Client: What is the target?

Consultant: It is PqqD, coenzyme PQQ synthesis protein D, from Cyanophyceae, or possibly one domain of it.

Client: My binder is a nanobody, and both chains are numbered sequentially. Where is the site?

Target: MTSSLKLQIPDHIVYQDIDGELVLLDLNQGVYYGLKDVGKRCWELIAENHDRAGIIEAVAQEYDVSPELLISDLDALFADFTSKGLVTIAE

Starting nanobody: QVQLVETGGGLVQAGGSLRLSCAASGSTFIGYYFGWFRQAPGKEREFVATIRWLFGATYYADSVKGRFTISRDNGKNMVYLQMHSLKPEDTAIYYCAAGQGVRPRGPEEYDYWGQGTQVTVSS

Predicted complex (target, then binder):
């Protein structure tokens, strides 16, 4: 019963992989963030235009984690990205 | 700007159990590993255990495997170290630490540290 949630990266968030860490810079606020491991992977999938269901499916194939924990932790991650203004909800 | 506060240390008899808690506050720490280190008098700070916040993967020093369990509580921003079968050799100040490395084992891989809590195991 979940609508297809899709996240978008605003134009003012720039990012680059530096030595295995994905560095995000918010050009409006002058703040940067670093992502590694699962957070980096989720960001890459968002940048490739995957929706929530696609990201969950991809992460489930790549990480050894129960489905319940995977979903709850990923939703917390998406909420964190949104609260920081790193992504917005599309459609 | 993560702040870490340890609690739960104390005096316990050999073979006993103790549970340490680490309260985390401040910035979001979803991408962090949270670790426990310990330091006995006259020794270097040594790795005990670490947990990846996302998905809860755990890693332990060989000396504590099977006796210690690290865990987290997302709703309370808490990390725990449950210690069983304690030995006099486990006596140390235990520190909670947080860092963004991948499976960081060295103390230099951790950016934030608590003040420490004393664990004393008597024979």
């Amino acid at each position: 019963m979940t609508s297809s949630l899709k996240l978008q990266i605003p134009d003012h968030i720039v990012y680059q992989d530096i030595d295995g860490e994905l560095v995000l810079l918010d050009l409006n606020q002058g703040v940067y963030y670093g992502l590694k491991d699962v957070g980096k992977r989720c960001w890459e999938l968002i940048a490739e235009n995957h929706d929530r269901a696609g990201i969950i499916e991809a992460v489930a194939q790549e990480y050894d984690v129960s489905p319940e924990l995977l979903i709850s932790d990923l939703d917390a991650l998406f909420a964190d990205f949104t609260s920081k203004g790193l992504v917005t909800i599309a459609e | 700007q993560v702040q870490l506060v340890e609690t739960g240390g104390g005096l316990v008899q050999a073979g006993g159990s103790l549970r340490l808690s680490c309260a985390a506050s401040g910035s979001t720490f979803i991408g962090y590993y949270f670790g426990w280190f310990r330091q006995a008098p006259g020794k270097e700070r040594e790795f005990v255990a670490t947990i990846r916040w996302l998905f809860g993967a755990t890693y332990y020093a060989d000396s504590v495997k099977g006796r210690f369990t690290i865990s987290r509580d997302n709703g309370k921003n808490m990390v725990y170290l449950q210690m069983h079968s304690l030995k006099p050799e486990d006596t140390a100040i235990y520190y909670c630490a947080a860092g963004q490395g991948v499976r960081p084992r060295g103390p230099e891989e951790y950016d934030y540290w608590g003040q420490g809590t004393q664990v004393t195991v008597s024979s």

Consultant: It is mostly helical, taking in the target's G34 to G39 and parts of V59 to D80. None of these binders has been made or tested; their structures and binding effects are predictions. The starting nanobody has no reliable pose, and it is our template until a candidate beats it.

Client: Is predicted binding better after I30V/F55Y in the nanobody, or not?

Consultant: Neither original residue, in CDR1 and CDR2 respectively, has known contacts. It's predicted to be worse. Trimming a methyl and adding a hydroxyl leaves the pose unresolved, so no contact explains why.

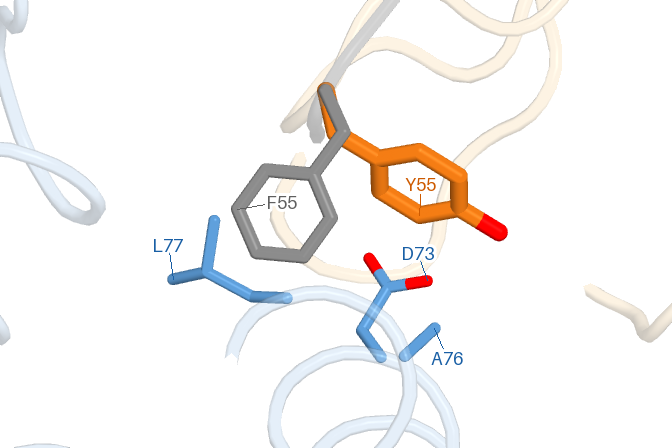
F55Y near the target's D73, A76 and L77, with the old side chain gray, the new one orange and target residues blue. Only one of the repeated predictions is pictured each time, with dashes for its possible hydrogen bonds; the discussion ignores those that don't recur across predictions.

Client: My budget only covers predicted improvements. Does T28P/Y33I in CDR1 qualify?

Consultant: These have no established partners either. It doesn't; predicted binding goes down. Proline restricts the backbone and isoleucine removes an aromatic ring, but without a dependable pose the cause is unknown.

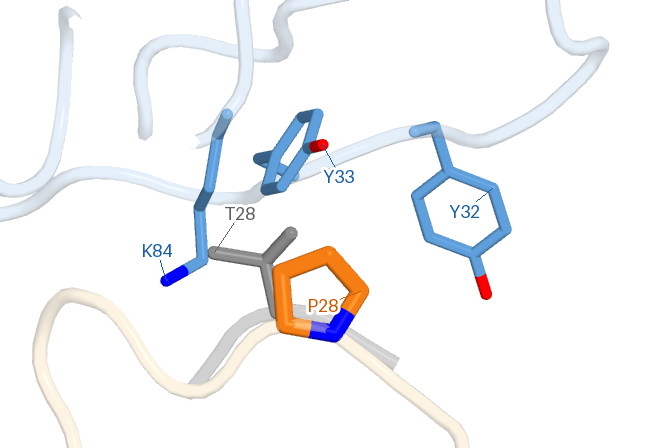
T28P near the target's Y32, Y33 and K84.

Client: Suppose someone swaps in L54F/G101Y. Would that be an upgrade?

Consultant: L54 in CDR2 and G101 in CDR3 have no assigned contacts. No, a predicted downgrade. The added rings bring no convincing placement.

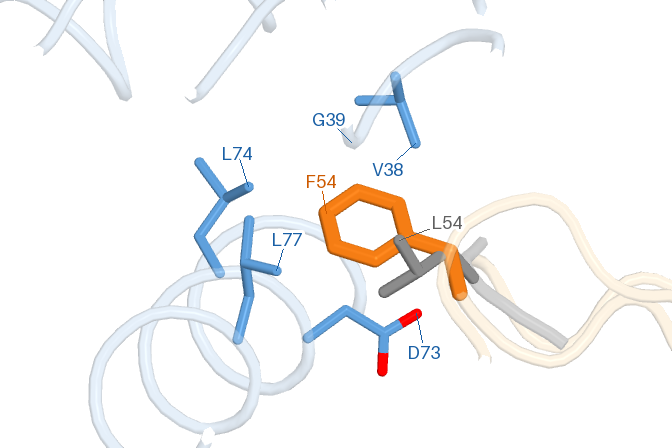
L54F near the target's V38, G39, D73, L74 and L77.

Client: Is R52Y/F55I expected to bind worse?

Consultant: What these CDR2 residues touch is still unknown. Yes, worse in the prediction. The loop loses a positive charge, and the docking stays too uncertain to interpret.

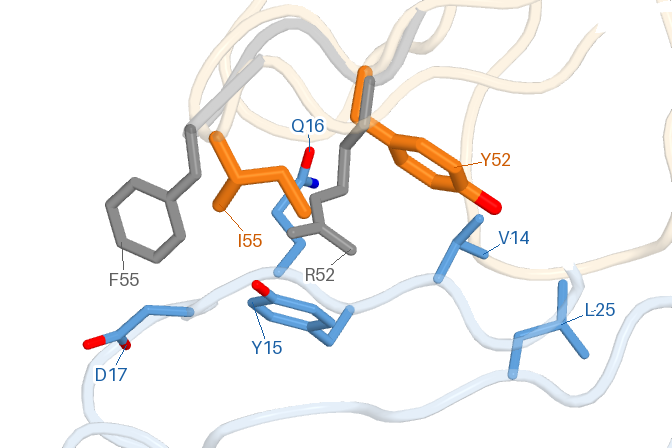
R52Y/F55I near the target's Y15, Q16 and D17.

Client: Is predicted binding better after L54W/F55R, or not?

Consultant: Again, neither has known partners. It's modelled as worse. Extra bulk and charge in CDR2 yield no trustworthy pose, so the template stays.

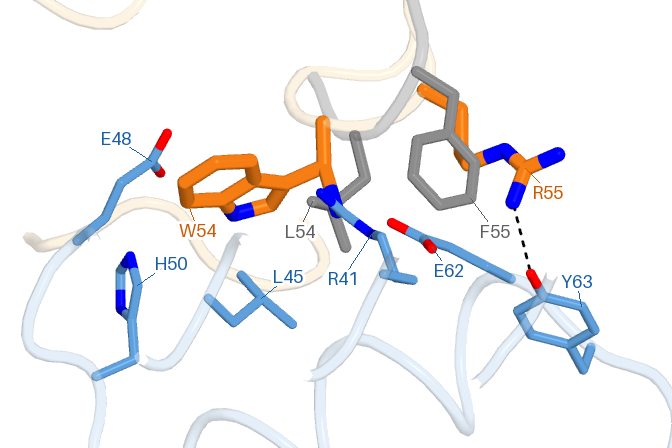
L54W/F55R near the target's R41, E48, E62 and Y63.

Client: Does T28W/G56E earn a place in my budget?

Consultant: T28 in CDR1 and G56 in CDR2 start without defined contacts. It qualifies; predicted binding goes up, and this becomes the template. A pose emerges, with the binder's E56 against the target's L69 and W28 grazing D80 and K84. The larger side chains may supply missing contact surface, though I can't separate their contributions.

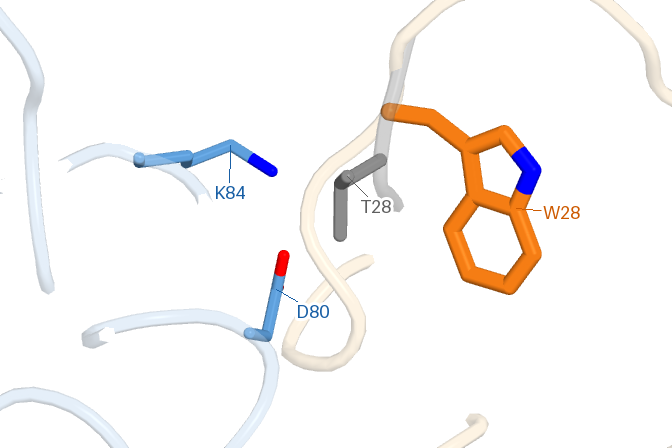
T28W near the target's D80 and K84.

Client: Would S27A/F29L in CDR1 be an upgrade?

Consultant: S27 brushes the target's K84, while F29 rests on L35, F81 and K84. No, more of a wash in the prediction, so we keep the template. Neither replacement holds a steady contact, which suggests those interactions contribute little.

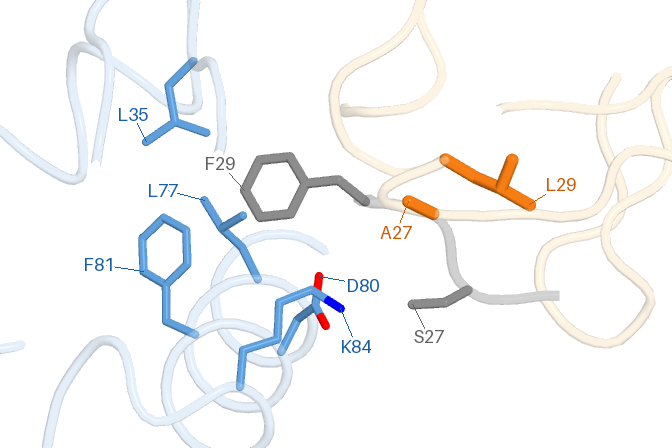
S27A/F29L near the target's L35, F81 and K84.

Client: Is F29H/F55I predicted to bind worse?

Consultant: F29 has the contacts just described. F55 nestles among the target's V38, V59, Y63, V65, L70, D73 and L74, and its backbone hydrogen-bonds to D73. Yes, far worse by prediction, with no reliable pose left. Isoleucine may fill that largely hydrophobic pocket poorly, although the polar histidine could also hurt.

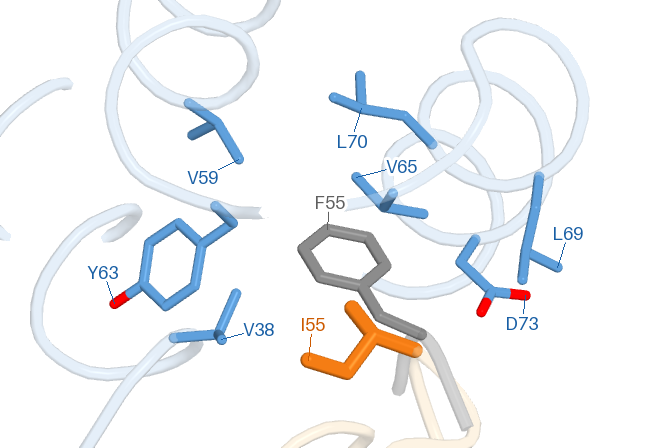
F55I near the target's V38, V59, Y63 and L70.

Client: Is modelled binding better after R52M/F55I, or not?

Consultant: R52 forms a salt bridge with the target's D37 and leans on V38; F55 occupies its pocket. It's predicted to be much worse, and the pose dissolves. Methionine cannot pair with aspartate, and the aromatic ring is gone too, so either loss could be responsible.

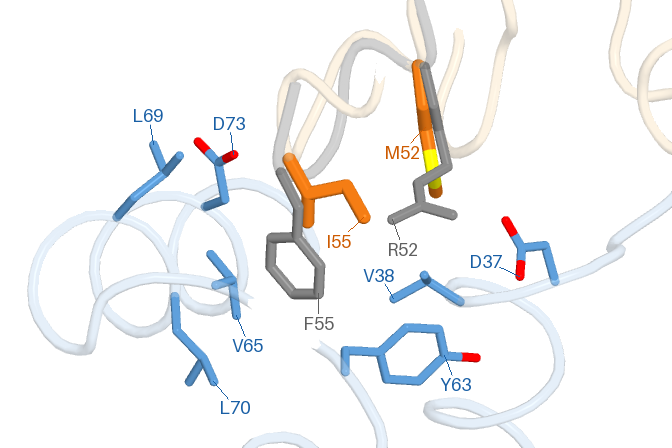
R52M/F55I near the target's D37, V38 and Y63.

Client: Should I budget for R52Q/F55Y?

Consultant: It alters the same salt bridge and pocket residues. No; predicted binding drops sharply, leaving no dependable placement. Glutamine is polar but uncharged, and tyrosine's hydroxyl may be unwelcome among hydrophobic side chains.

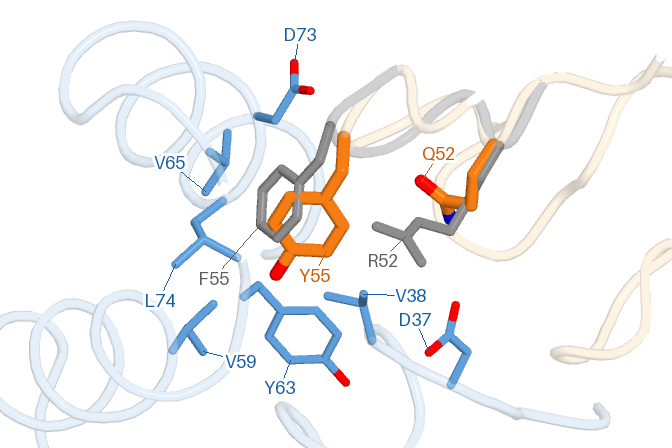
R52Q/F55Y near the target's D37, V38, Y63 and D73.

Client: Suppose we try F29Y/F55Y. An upgrade?

Consultant: F29 lies against the target's L35, F81 and K84, and F55 is in the pocket. No, a large predicted downgrade, without a credible pose. Only hydroxyls are added. Since position 29 tolerates leucine, I suspect crowding or a buried polar group at 55, but neither mutation is isolated.

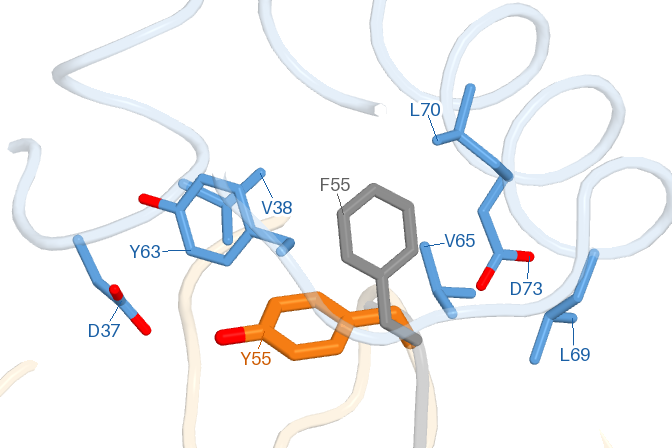
F55Y near the target's V38, Y63, V65 and L70.

Client: Is the F55L/V102I variant expected to bind worse?

Consultant: F55 fills the pocket, and V102 in CDR3 touches the target's K36. Yes, it's expected to be far worse, and the pose is lost. Both mutations stay hydrophobic, so shape probably matters, perhaps phenylalanine's flat ring especially.

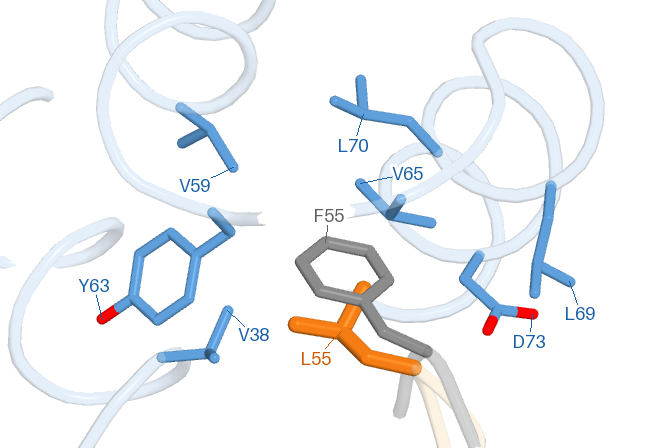
F55L near the target's V38, V59, Y63 and L70.

Client: Is computed binding better after G31L/G106D, or not?

Consultant: Neither glycine, in CDR1 or CDR3, makes steady contact. Better, yes, by a large predicted margin, so this is the new template. The binder's L31 now packs against the target's L77, while D106 stays out of steady contact. Added hydrophobic packing is the likelier explanation, though D106 could act indirectly.

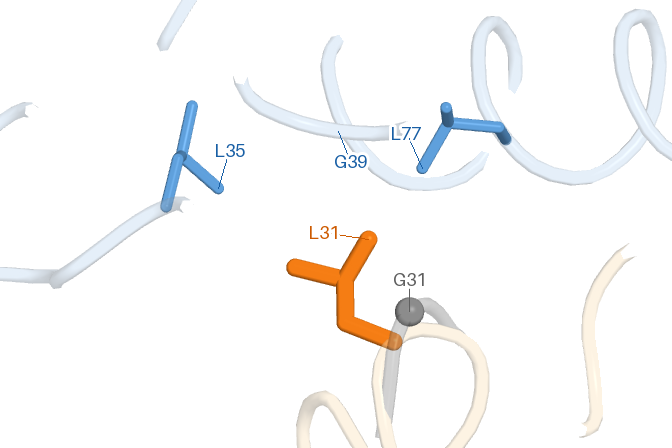
G31L near the target's L35, G39 and L77.

Client: Does R52K/W53R in CDR2 qualify for my budget?

Consultant: R52 engages the target's D37 and V38, and W53 just skims D73. It doesn't; computed binding falls steeply and the pose becomes uncertain. Lysine keeps the charge but may lack arginine's reach and geometry, or losing tryptophan may unsettle the loop.

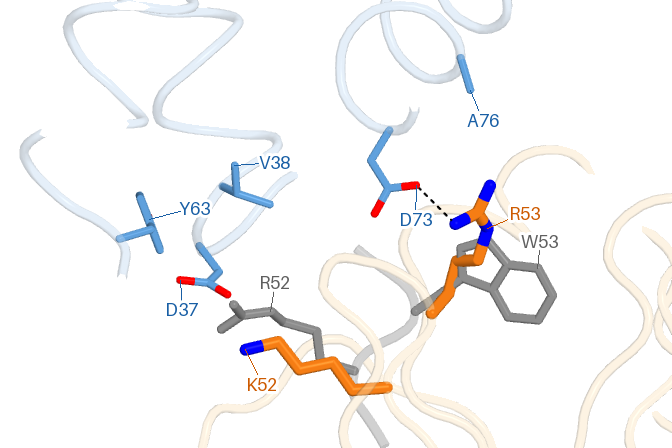
R52K/W53R near the target's D37, V38 and D73.

Client: Would reverting with W28T/E56G be an upgrade?

Consultant: In this template, W28 spreads across the target's Y33, L35, D80, F81, K84 and L86, and E56 meets L69. No, a big predicted downgrade. T28 only grazes D80, and G56 has no lasting contact. The lost packing suggests this pair still matters with L31 present.

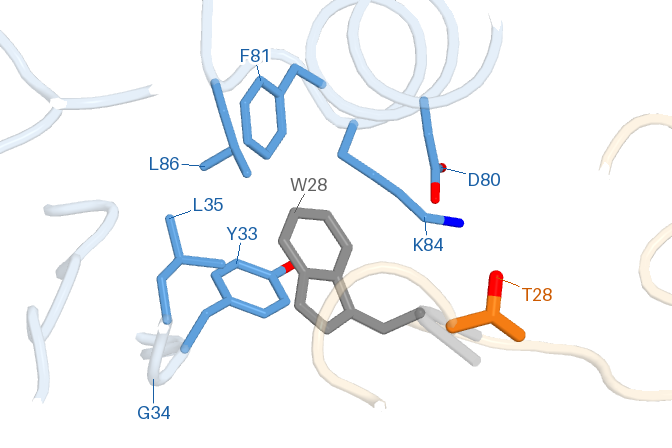
W28T near the target's Y33, L35, F81 and K84.

Client: Is L54I/G101D predicted to bind worse?

Consultant: L54 sits against the target's V38 and D73, while G101 hardly reaches K36. No, it's predicted to bind better, and it becomes the template. I54 keeps those partners and adds L77; D101 packs on K36 and hydrogen-bonds to its backbone. The binder's I30 also gains the target's D73, and L31 gains G39, while W28 leaves Y33, L35 and F81. The new packing and hydrogen bond plausibly outweigh that loss.

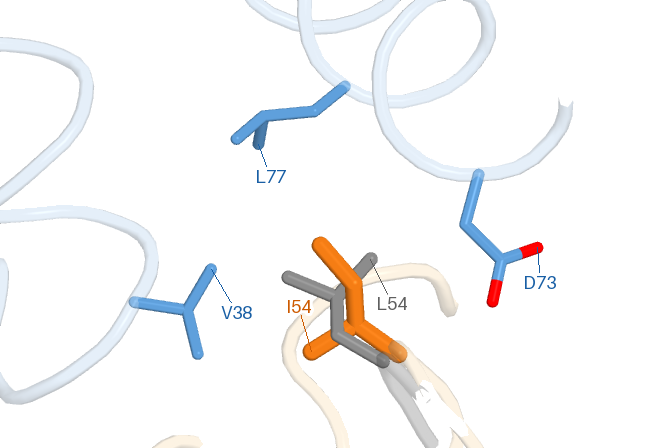
L54I near the target's V38, D73 and L77.

Client: Is predicted binding better after E56D/D101G, or not?

Consultant: E56 contacts the target's L69, and D101 holds K36. It's worse in the prediction. D56 still reaches L69, but G101 loses the hydrogen bond and only brushes K36. W28 picks up L35, F81 and K84, apparently without compensating. That points toward D101 being useful, though shortening residue 56 may also cost something.

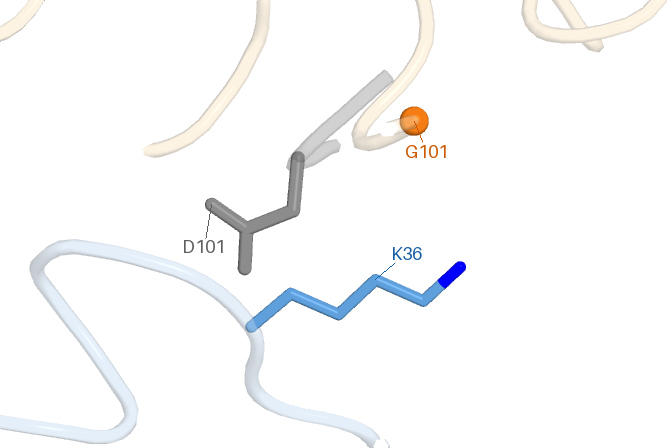
D101G near the target's K36.

Client: Is W28Y/R52G worth my budget?

Consultant: W28 now only grazes the target's D80, and R52 pairs with D37. It isn't; predicted binding goes far down, with no reliable pose. Removing the salt bridge seems the likelier cause, given how little W28 touches.

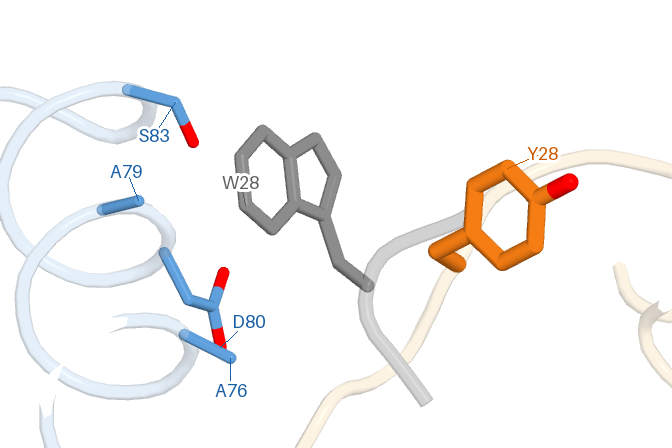
W28Y near the target's A76, A79, D80 and S83.

Client: Which design is best overall?

Consultant: The one carrying T28W/G31L/L54I/G56E/G101D/G106D. It has a confidently modelled interface and is predicted to bind far better than the start.

Final nanobody: QVQLVETGGGLVQAGGSLRLSCAASGSWFILYYFGWFRQAPGKEREFVATIRWIFEATYYADSVKGRFTISRDNGKNMVYLQMHSLKPEDTAIYYCAAGQDVRPRDPEEYDYWGQGTQVTVSS

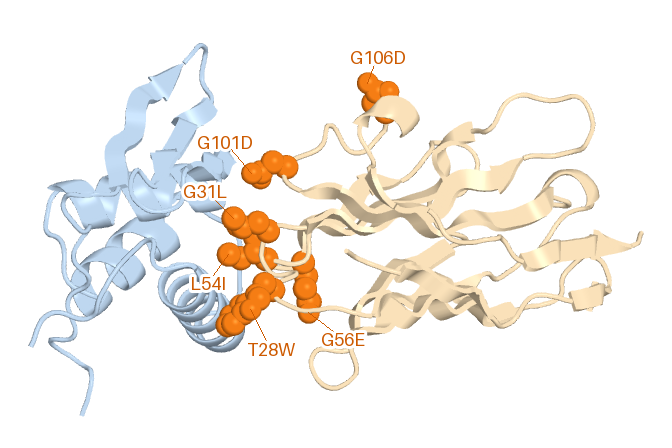
The final complex, with the target pale blue, the binder pale orange and side chains that differ from the start as orange spheres.

Client: So what does this target want from a binder?

Consultant: The predictions favor phenylalanine at binder position 55, in the pocket around the target's V38, Y63 and L70, and arginine at 52, paired with D37. Aliphatic side chains at 30, 31 and 54 cover the target's L77, while E56 rests on L69. Polar contacts complete the interface: the binder's framework R72 forms a salt bridge with D73, and its Q100 and D101 hydrogen-bond to the backbone of G34 and K36.

They also favor keeping W28 and E56 together, although W28's contacts shift between templates, whereas the ring at 29 looks dispensable. Because mutations come in pairs, individual roles remain inferences. The clearest thing to avoid is replacing R52 or F55: every candidate that does so is predicted to bind worse, even with a chemically similar substitute.